# Mutating a nanobody against a DUF1018 domain-containing protein

Target, from Alphaproteobacteria: MGLDDDDYRCMLRDRYGVQSAKDLNPEDVRDLLAHCAKVGALSSGKGWQGRPQPSEDRKPMINKIIKLSDLLGRLGEGKTFLRYADGIAKAMFFRGEENVEIFVEHLTSSQLHKVVTALIVQCKREKVQGFIE

Starting nanobody, numbered sequentially along its chain: QVQLAESGGGLVQAGGSLRLSCAASGRTTNIGDMGWFRQAPGKERDFVAGIGRNGRSTYYADSVKGRFTITRDNYKNTLYLQMDSLKPEDTAVYYCKGLLEDSGYGFTVYVWGQGTLVTVSS

Modelled complex:
């Protein structure tokens, strides 16, 4: 991805409230690296076809969503891999917005927790074993 | 909220040209990268072209390189696709897609337009 210096500094200001990456705390540095990887995938065109990569700090919850979806028998393939969880998130956060596409990999940690909770409730309803609350 | 609306589709002879527009309305300051996709009858939506937030980085599917040009006007909040040297294979519903960064929800989502039909007759 070819961000110029002005675009990069605008992104830093808008996303993190800083003028330079040297001013980021360690968690924001990790988020910046994940963001740049996501933007690089989009720049190749292939990123528009697949699922986004979650930031490092959100991977444990994404992995839990994968496990819960698998236990429920609702994993898909490719772009539809987490479609069931995406649907839960869309109903929670974008009710009635037909034109919005959401991937759980983009959610904040707070939002991911809500999706995990909904999946655990569903596992209990279906009497699925092997999940951790 | 952000809404995208495509226009400019229609019927054109092979070898002809069309210019598609995608007007963004609502909280348009949140729009980052934008792109065009198309869906031919009985097929999945395929990537056509993408453009970065500032309009400088552009990306094209191999099938359209050299024939299509993506641009954006951030003052008008409008995305364009200039389609030249059109072929019957370009017949599809064309959709505009926007990446919303820093949405009111604090995460990234994609927004789609409703589509505009392009028909290229031989």
């Amino acid at each position: 991805m070819g961000l110029d210096d002005d675009d990069y500094r605008c992104m830093l200001r808008d996303r993190y409230g800083v003028q330079s990456a040297k001013d980021l705390n360690p968690e924001d540095v990790r988020d910046l690296l994940a963001h740049c990887a996501k933007v690089g995938a989009l720049s190749s065109g292939k990123g528009w076809q697949g699922r986004p990569q979650p930031s490092e700090d959100r991977k444990p919850m994404i992995n839990k969503i994968i496990k819960l979806s698998d236990l429920l028998g609702r994993l898909g393939e490719g772009k539809t891999f987490l479609r069931y969880a995406d649907g839960i998130a869309k109903a929670m956060f974008f009710r009635g917005e037909e034109n919005v596409e959401i991937f759980v990999e983009h959610l904040t940690s707070s939002q991911l927790h809500k999706v995990v909770t909904a999946l655990i409730v569903q596992c209990k309803r279906e009497k699925v074993q092997g999940f951790i609350e | 909220q952000v809404q995208l609306a495509e226009s400019g589709g229609g019927l054109v002879q092979a070898g002809g040209s069309l210019r598609l527009s995608c007007a963004a309305s609502g909280r348009t300051t949140n729009i980052g990268d934008m792109g065009w996709f198309r869906q031919a009858p009985g097929k999945e939506r395929d990537f056509v072209a993408g453009i970065g937030r500032n309009g400088r980085s552009t990306y094209y599917a191999d099938s359209v390189k050299g024939r299509f040009t993506i641009t954006r006007d951030n003052y008008k909040n409008t995305l364009y696709l200039q389609m030249d040297s059109l072929k019957p294979e370009d017949t599809a519903v064309y959709y505009c897609k926007g990446l919303l960064e820093d949405s009111g929800y604090g995460f990234t989502v994609y927004v789609w337009g409703q589509g505009t039909l392009v028909t290229v007759s031989s």

Every structure and outcome here is a computed prediction rather than a laboratory measurement.

## Serine in place of Gly52

Predicted affinity for this CDR2 variant stays about the same. Neither glycine nor serine makes lasting contact with the target, so the added hydroxyl apparently has little to do. The starting design remains the running best.

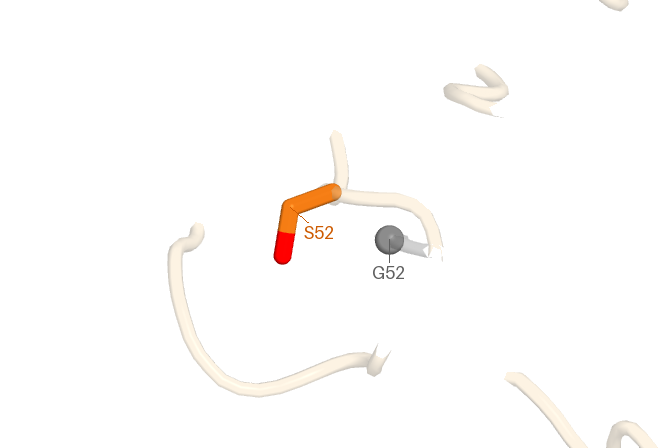
Serine in place of Gly52, with no target residue close enough to draw; close-ups show old side chains gray, new ones orange and target residues blue. Throughout, dashed lines are the polar contacts of just the one model drawn; the text counts only contacts that most of the models share.

## Phenylalanine in place of Gly35, asparagine in place of Tyr59, isoleucine in place of Val109

The model points to severely impaired binding, and the candidate is dropped. In the running best, Gly35 in CDR1 grazes target Trp48, Tyr59 in CDR2 rests on target Ser43, and Val109 in CDR3 lies against target Phe94, Val100 and Ile102. Larger residues at 35 or 109 might crowd these sites, but no reliable pose emerges to show it.

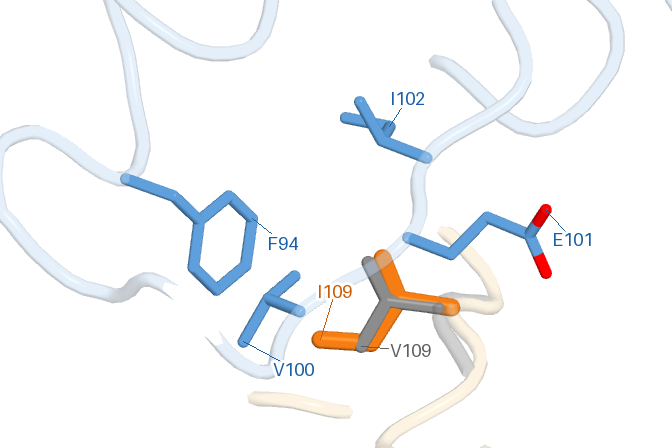
Isoleucine in place of Val109, laid onto the earlier pose near target Phe94, Val100 and Ile102.

## Asparagine in place of Tyr59

With this mutation alone, the nanobody likely ranks below the running best as a binder. Its pose is uncertain, but a short amide probably cannot replace the ring's packing against target Ser43. The loss is smaller than before, suggesting that at least one of the other two mutations also did harm.

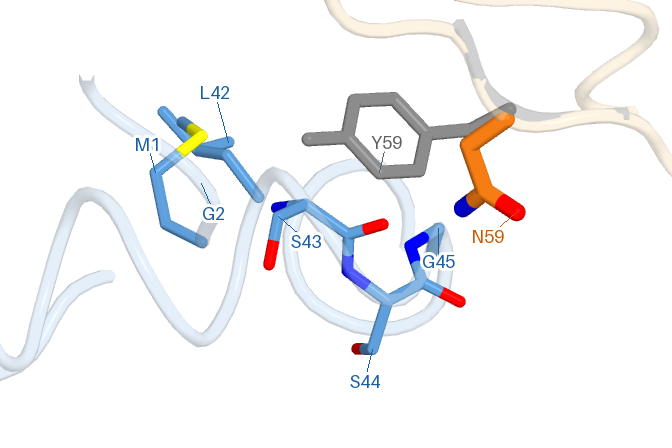
Asparagine in place of Tyr59, laid onto the earlier pose near target Ser43 and Gly45.

## Tyrosine in place of Phe107, arginine in place of Thr108

For this CDR3 pair, the computed result is near parity with the running best. Phe107 nestles among target Phe94, Ile102, His106, Leu107 and Gln111, whereas tyrosine retains only Phe94. Arginine keeps threonine's contacts with target His106 but loses the hydrogen bond to target Lys38. The contacts do not explain why these losses cost so little. Neither mutation is kept.

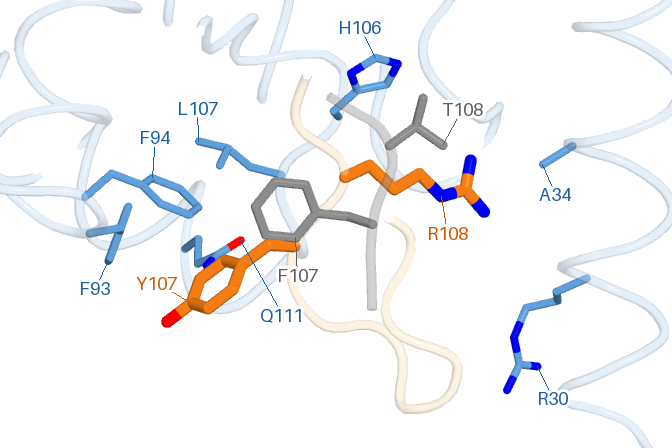
Tyrosine in place of Phe107 and arginine in place of Thr108, near target Phe94, His106 and Gln111.

## Lysine in place of Arg56

Predicted affinity is essentially unchanged. This CDR2 arginine only brushes target Asp4, and lysine preserves the charge without finding a steady partner. The pose shifts to no advantage, so arginine stays.

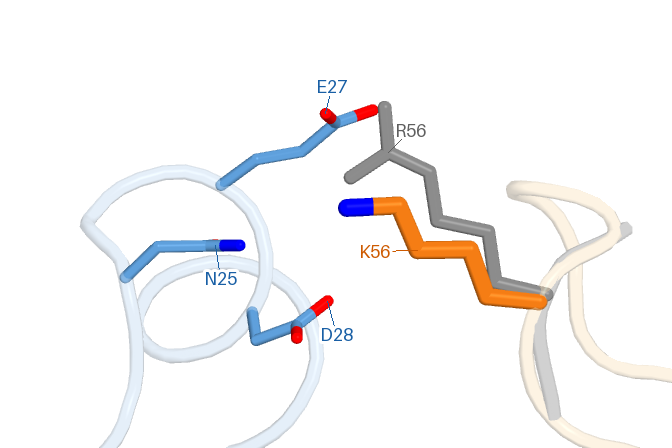
Lysine in place of Arg56 near target Asn25, Glu27 and Asp28, with the old binder laid onto the new pose.

## Aspartate in place of Gly106

Modelled binding is unaltered, and the mutation is set aside. Glycine in CDR3 skims target Thr108, while aspartate skims both Thr108 and Gln111. The position seems peripheral enough to accept a charge without profiting from it.

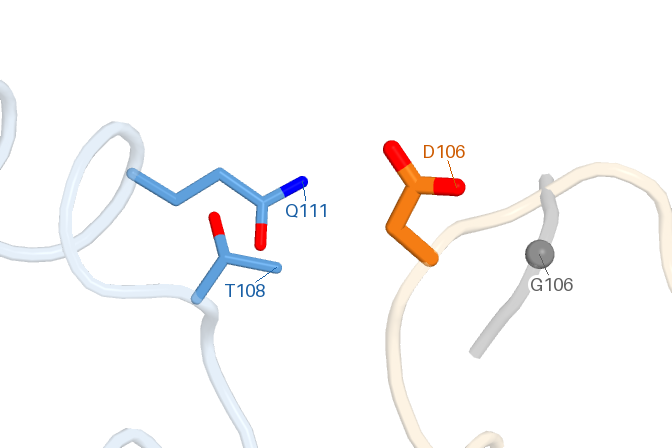
Aspartate in place of Gly106, beside target Thr108 and Gln111.

## Tyrosine in place of Arg53, tryptophan in place of Phe107, glutamate in place of Tyr110

This candidate likely ranks far below the running best and has no dependable pose. Arg53 in CDR2 had no regular partner, but Phe107 and Tyr110 both occupied largely nonpolar sites. Tyr110 lay against target Trp48, Phe103 and His106, its backbone bonded to that of target Glu101. Burying a carboxylate there could be costly, as could enlarging residue 107, but the effects cannot be separated.

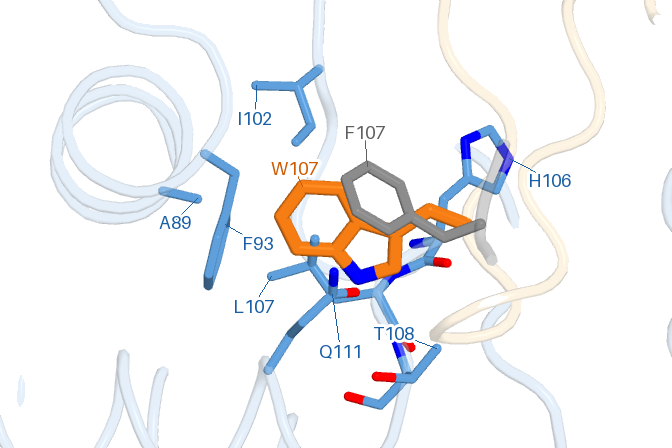
Tryptophan in place of Phe107, laid onto the earlier pose near target Phe93, Ile102 and Leu107.

## Histidine in place of Tyr110

The computed result is a loss relative to the running best, again without a trustworthy pose. Histidine is aromatic, but smaller and more polar than tyrosine, and probably fills the space among target Trp48, Phe103 and His106 less well. Tyrosine stays.

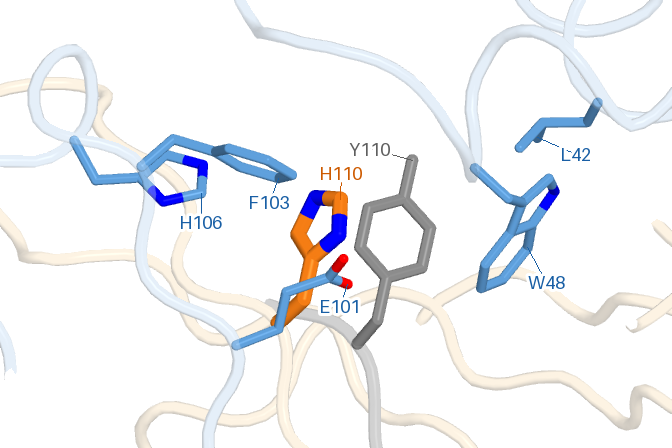
Histidine in place of Tyr110, near target Trp48, Phe103 and His106.

## Alanine in place of Gly35, tyrosine in place of Thr108

Predicted affinity goes up sharply, and this candidate becomes the running best. Alanine's methyl group packs against target Trp48, which glycine only grazed. Tyrosine gives up threonine's hydrogen bond to target Lys38 but spreads across Lys38, Val39 and His106, keeping the backbone hydrogen bond to His106. Binder Tyr59, Ser103 and Tyr105 also gain packing. Both mutations add nonpolar contact, though this comparison cannot divide the credit.

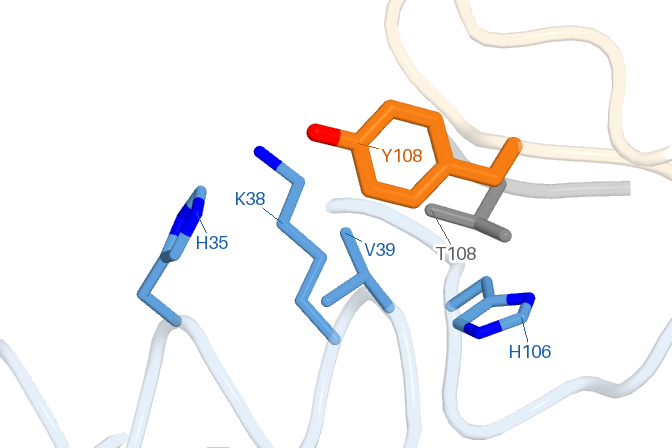
Tyrosine in place of Thr108, near target Lys38, Val39 and His106.

## Leucine in place of Ile31, tyrosine in place of Ile51, proline in place of Phe107

The model indicates impaired binding, so none of these is kept. Positions 31 in CDR1 and 51 in CDR2 stay clear of the target. Proline retains target Phe94, Leu107 and Gln111 but loses Phe93, Ile102 and His106. As the pose shifts, binder Ser103 and Tyr105 also lose their packing on the target's phenylalanines, which may contribute.

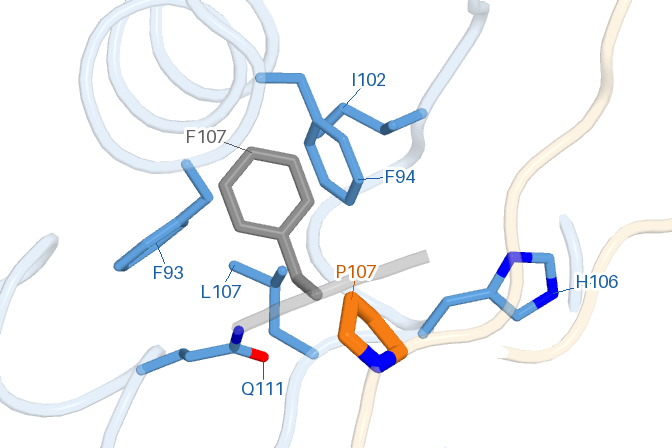
Proline in place of Phe107, near target Phe94, Leu107 and Gln111.

## Tryptophan in place of Asp102, aspartate in place of Tyr105, proline in place of Phe107

With these CDR3 mutations, the nanobody likely ranks above the running best, and it takes over that role. The pose shifts, and tryptophan brushes target Arg15 where aspartate had no partner. Asp105 trades tyrosine's packing on target Phe93 and Phe94 for a salt bridge and backbone hydrogen bond with target Arg58, despite the like charge of nearby Asp57. Proline covers only target Phe94 and Gln111.

New polar contacts may outweigh the lost packing, but no mutation is isolated. Proline at 107 has now appeared in both a loss and a gain, so its context seems to matter.

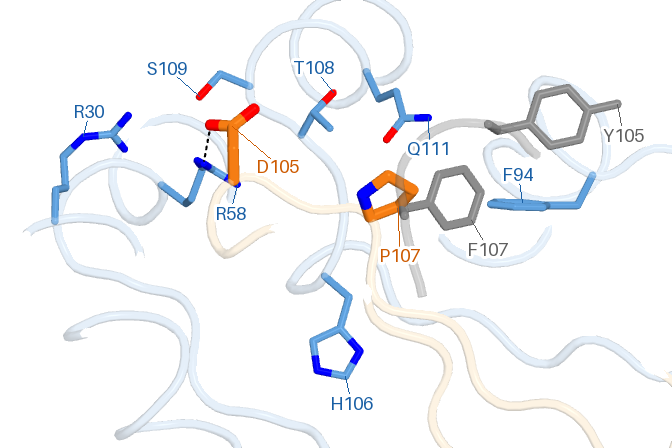
Proline in place of Phe107 and aspartate in place of Tyr105, near target Arg58, Phe94 and Gln111.

## Tyrosine in place of Asp33, threonine in place of Tyr108, asparagine in place of Val109

The computed result is a heavy loss, with no credible pose, and the candidate is rejected. Asp33 in CDR1 sat against target Trp48, where tyrosine may be too bulky. Threonine removes a ring that packed on target Lys38 and His106 and hydrogen-bonded to Arg15 and His35. Asparagine brings a polar amide to the site formed by target Phe94, Val100 and Ile102. Any of these could be responsible.

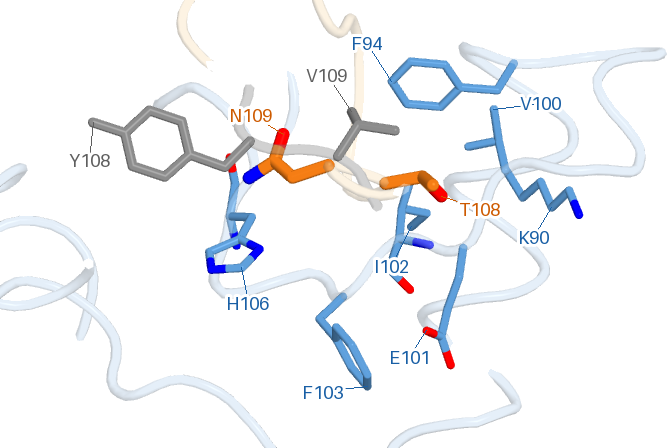
Threonine in place of Tyr108 and asparagine in place of Val109, laid onto the earlier pose near target Phe94, Val100 and His106.

## Leucine in place of Ile31

Predicted affinity holds level, and isoleucine stays. Neither isomer engages the target, and the small contact changes elsewhere have no clear net effect. This hints that leucine was not behind the earlier loss in which it took part.

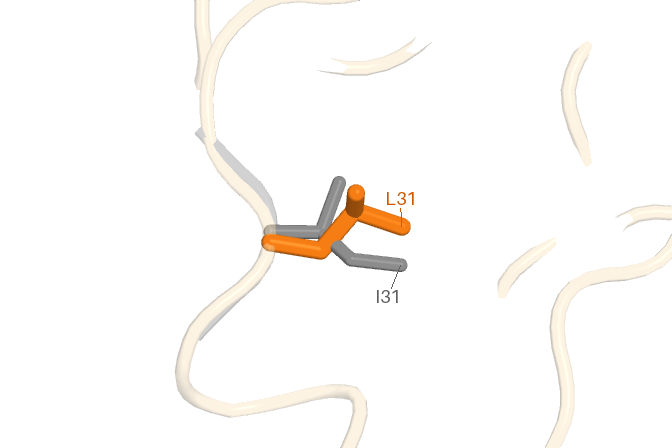
Leucine in place of Ile31, with the old binder laid onto the new pose and no target residue close enough to draw.

## Glycine in place of Ala35

Modelled binding is greatly impaired. Without the methyl group, firm packing on target Trp48 fades to a glancing touch. This reversion isolates Ala35 as a major contributor, probably because it fills a small gap beside the indole ring; it may also steady the strand. Alanine is retained.

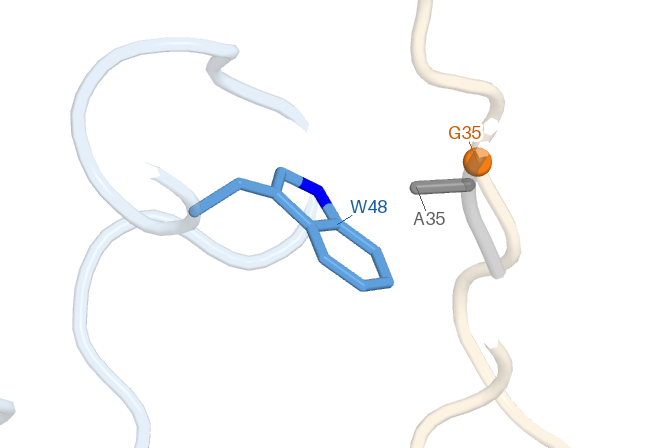
Glycine in place of Ala35, beside target Trp48.

## Proline in place of Glu101

This candidate likely ranks well below the running best and is discarded. The binder's Glu101, in CDR3, only brushes target Arg15 and His35, and proline instead skims Glu27 and Arg30 in a shifted pose. Binder Asp33 gains salt bridges, but Val2 loses its bond to target Asn99, and Asn54 its hold on target Asp7. Proline's constrained backbone may distort the loop, or the lost negative charge may matter.

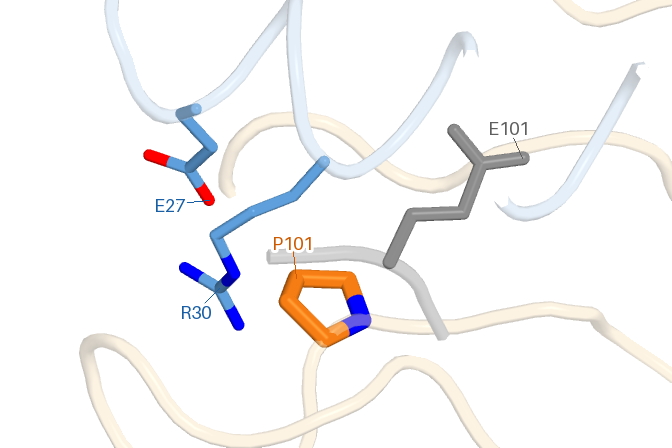
Proline in place of Glu101 near target Glu27 and Arg30, with the old binder laid onto the new pose.

## Glycine in place of Ala35, serine in place of Gly52

The prediction is a large loss relative to the running best. Packing on target Trp48 weakens again, and serine's faint touch on target Asp7 does not compensate. Losing alanine is probably explanation enough.

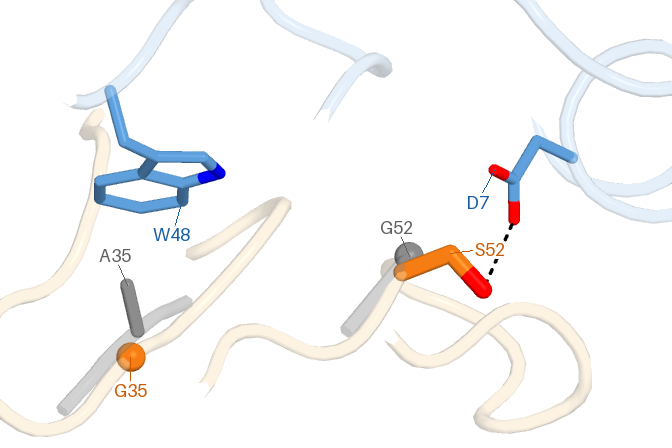
Glycine in place of Ala35 and serine in place of Gly52, near target Trp48 and Asp7.

## Aspartate in place of Thr29, glycine in place of Ala35

Predicted affinity falls steeply, leaving the running best unchanged. Position 29 in CDR1 misses the target with either side chain, while glycine once more gives up the packing on target Trp48, the likelier cause.

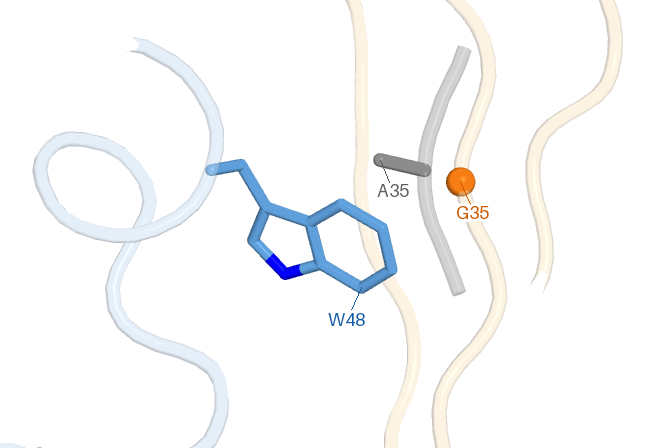
Glycine in place of Ala35, next to target Trp48.

## Tyrosine in place of Leu100

The model shows improved binding, and this candidate becomes the running best. Neither residue at this CDR3 position makes steady contact with the target, so the effect appears indirect. In the shifted pose, binder Trp102 packs on target Phe94 and Glu97, and Pro107 reaches target Leu107, although hydrogen bonds to target Asp7 and Asp31 disappear. Tyrosine may favor a loop shape that presents its neighbors better.

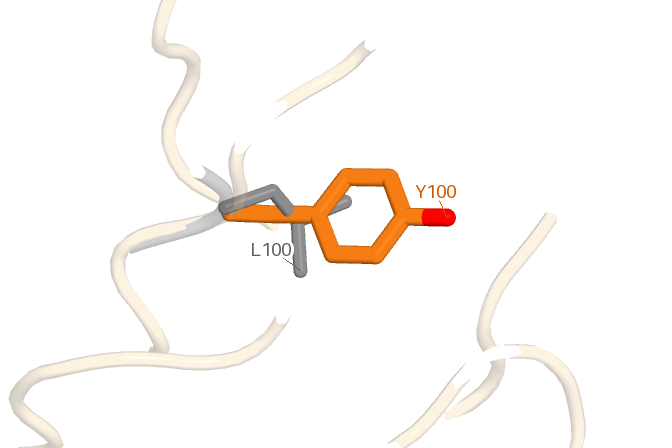
Tyrosine in place of Leu100, with the old binder laid onto the new pose and no target residue close enough to draw.

## The final design and what the target favors

This last candidate is the best overall, predicted to bind far better than the start. It carries Ala35, Tyr100, Trp102, Asp105, Pro107 and Tyr108.

Final sequence: QVQLAESGGGLVQAGGSLRLSCAASGRTTNIGDMAWFRQAPGKERDFVAGIGRNGRSTYYADSVKGRFTITRDNYKNTLYLQMDSLKPEDTAVYYCKGLYEWSGDGPYVYVWGQGTLVTVSS

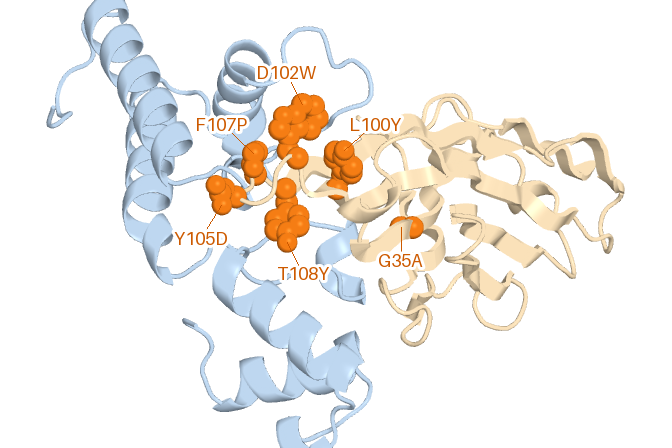
The final complex, with the target pale blue, the binder pale orange and side chains that differ from the start as orange spheres.

The predictions favor close packing around target Trp48, supplied by binder Asp33, Ala35, Phe37, Phe47, Lys97 and Tyr110. The clearest preferences are alanine over glycine at 35, tyrosine over histidine at 110 and, nearby, tyrosine over asparagine at 59.

Target Phe94 anchors a second nonpolar patch, covered by binder Trp102, Pro107 and Val109, while Tyr108 lies across target Lys38, Val39 and His106. Hydrophobic side chains appear to suit these sites, though none of them was changed alone. Tyrosine at 100 seems to help indirectly.

Polar contacts complete the modelled interface. Binder Asp33, Arg56, Lys97 and Glu101 form salt bridges with target Arg15, Asp28, Glu101 and Lys38, respectively, and the backbones of binder Tyr110 and Trp112 pair with those of target Glu101 and Asn99.

The predictions argue against losing the methyl at 35, shrinking the rings at 59 or 110, and placing proline at 101. Bulky residues at 33 or 35 and a polar one at 109 are suspect, having appeared only in combinations that fared poorly. The single mutations tried at 31, 52, 56 and 106 offer no expected gain.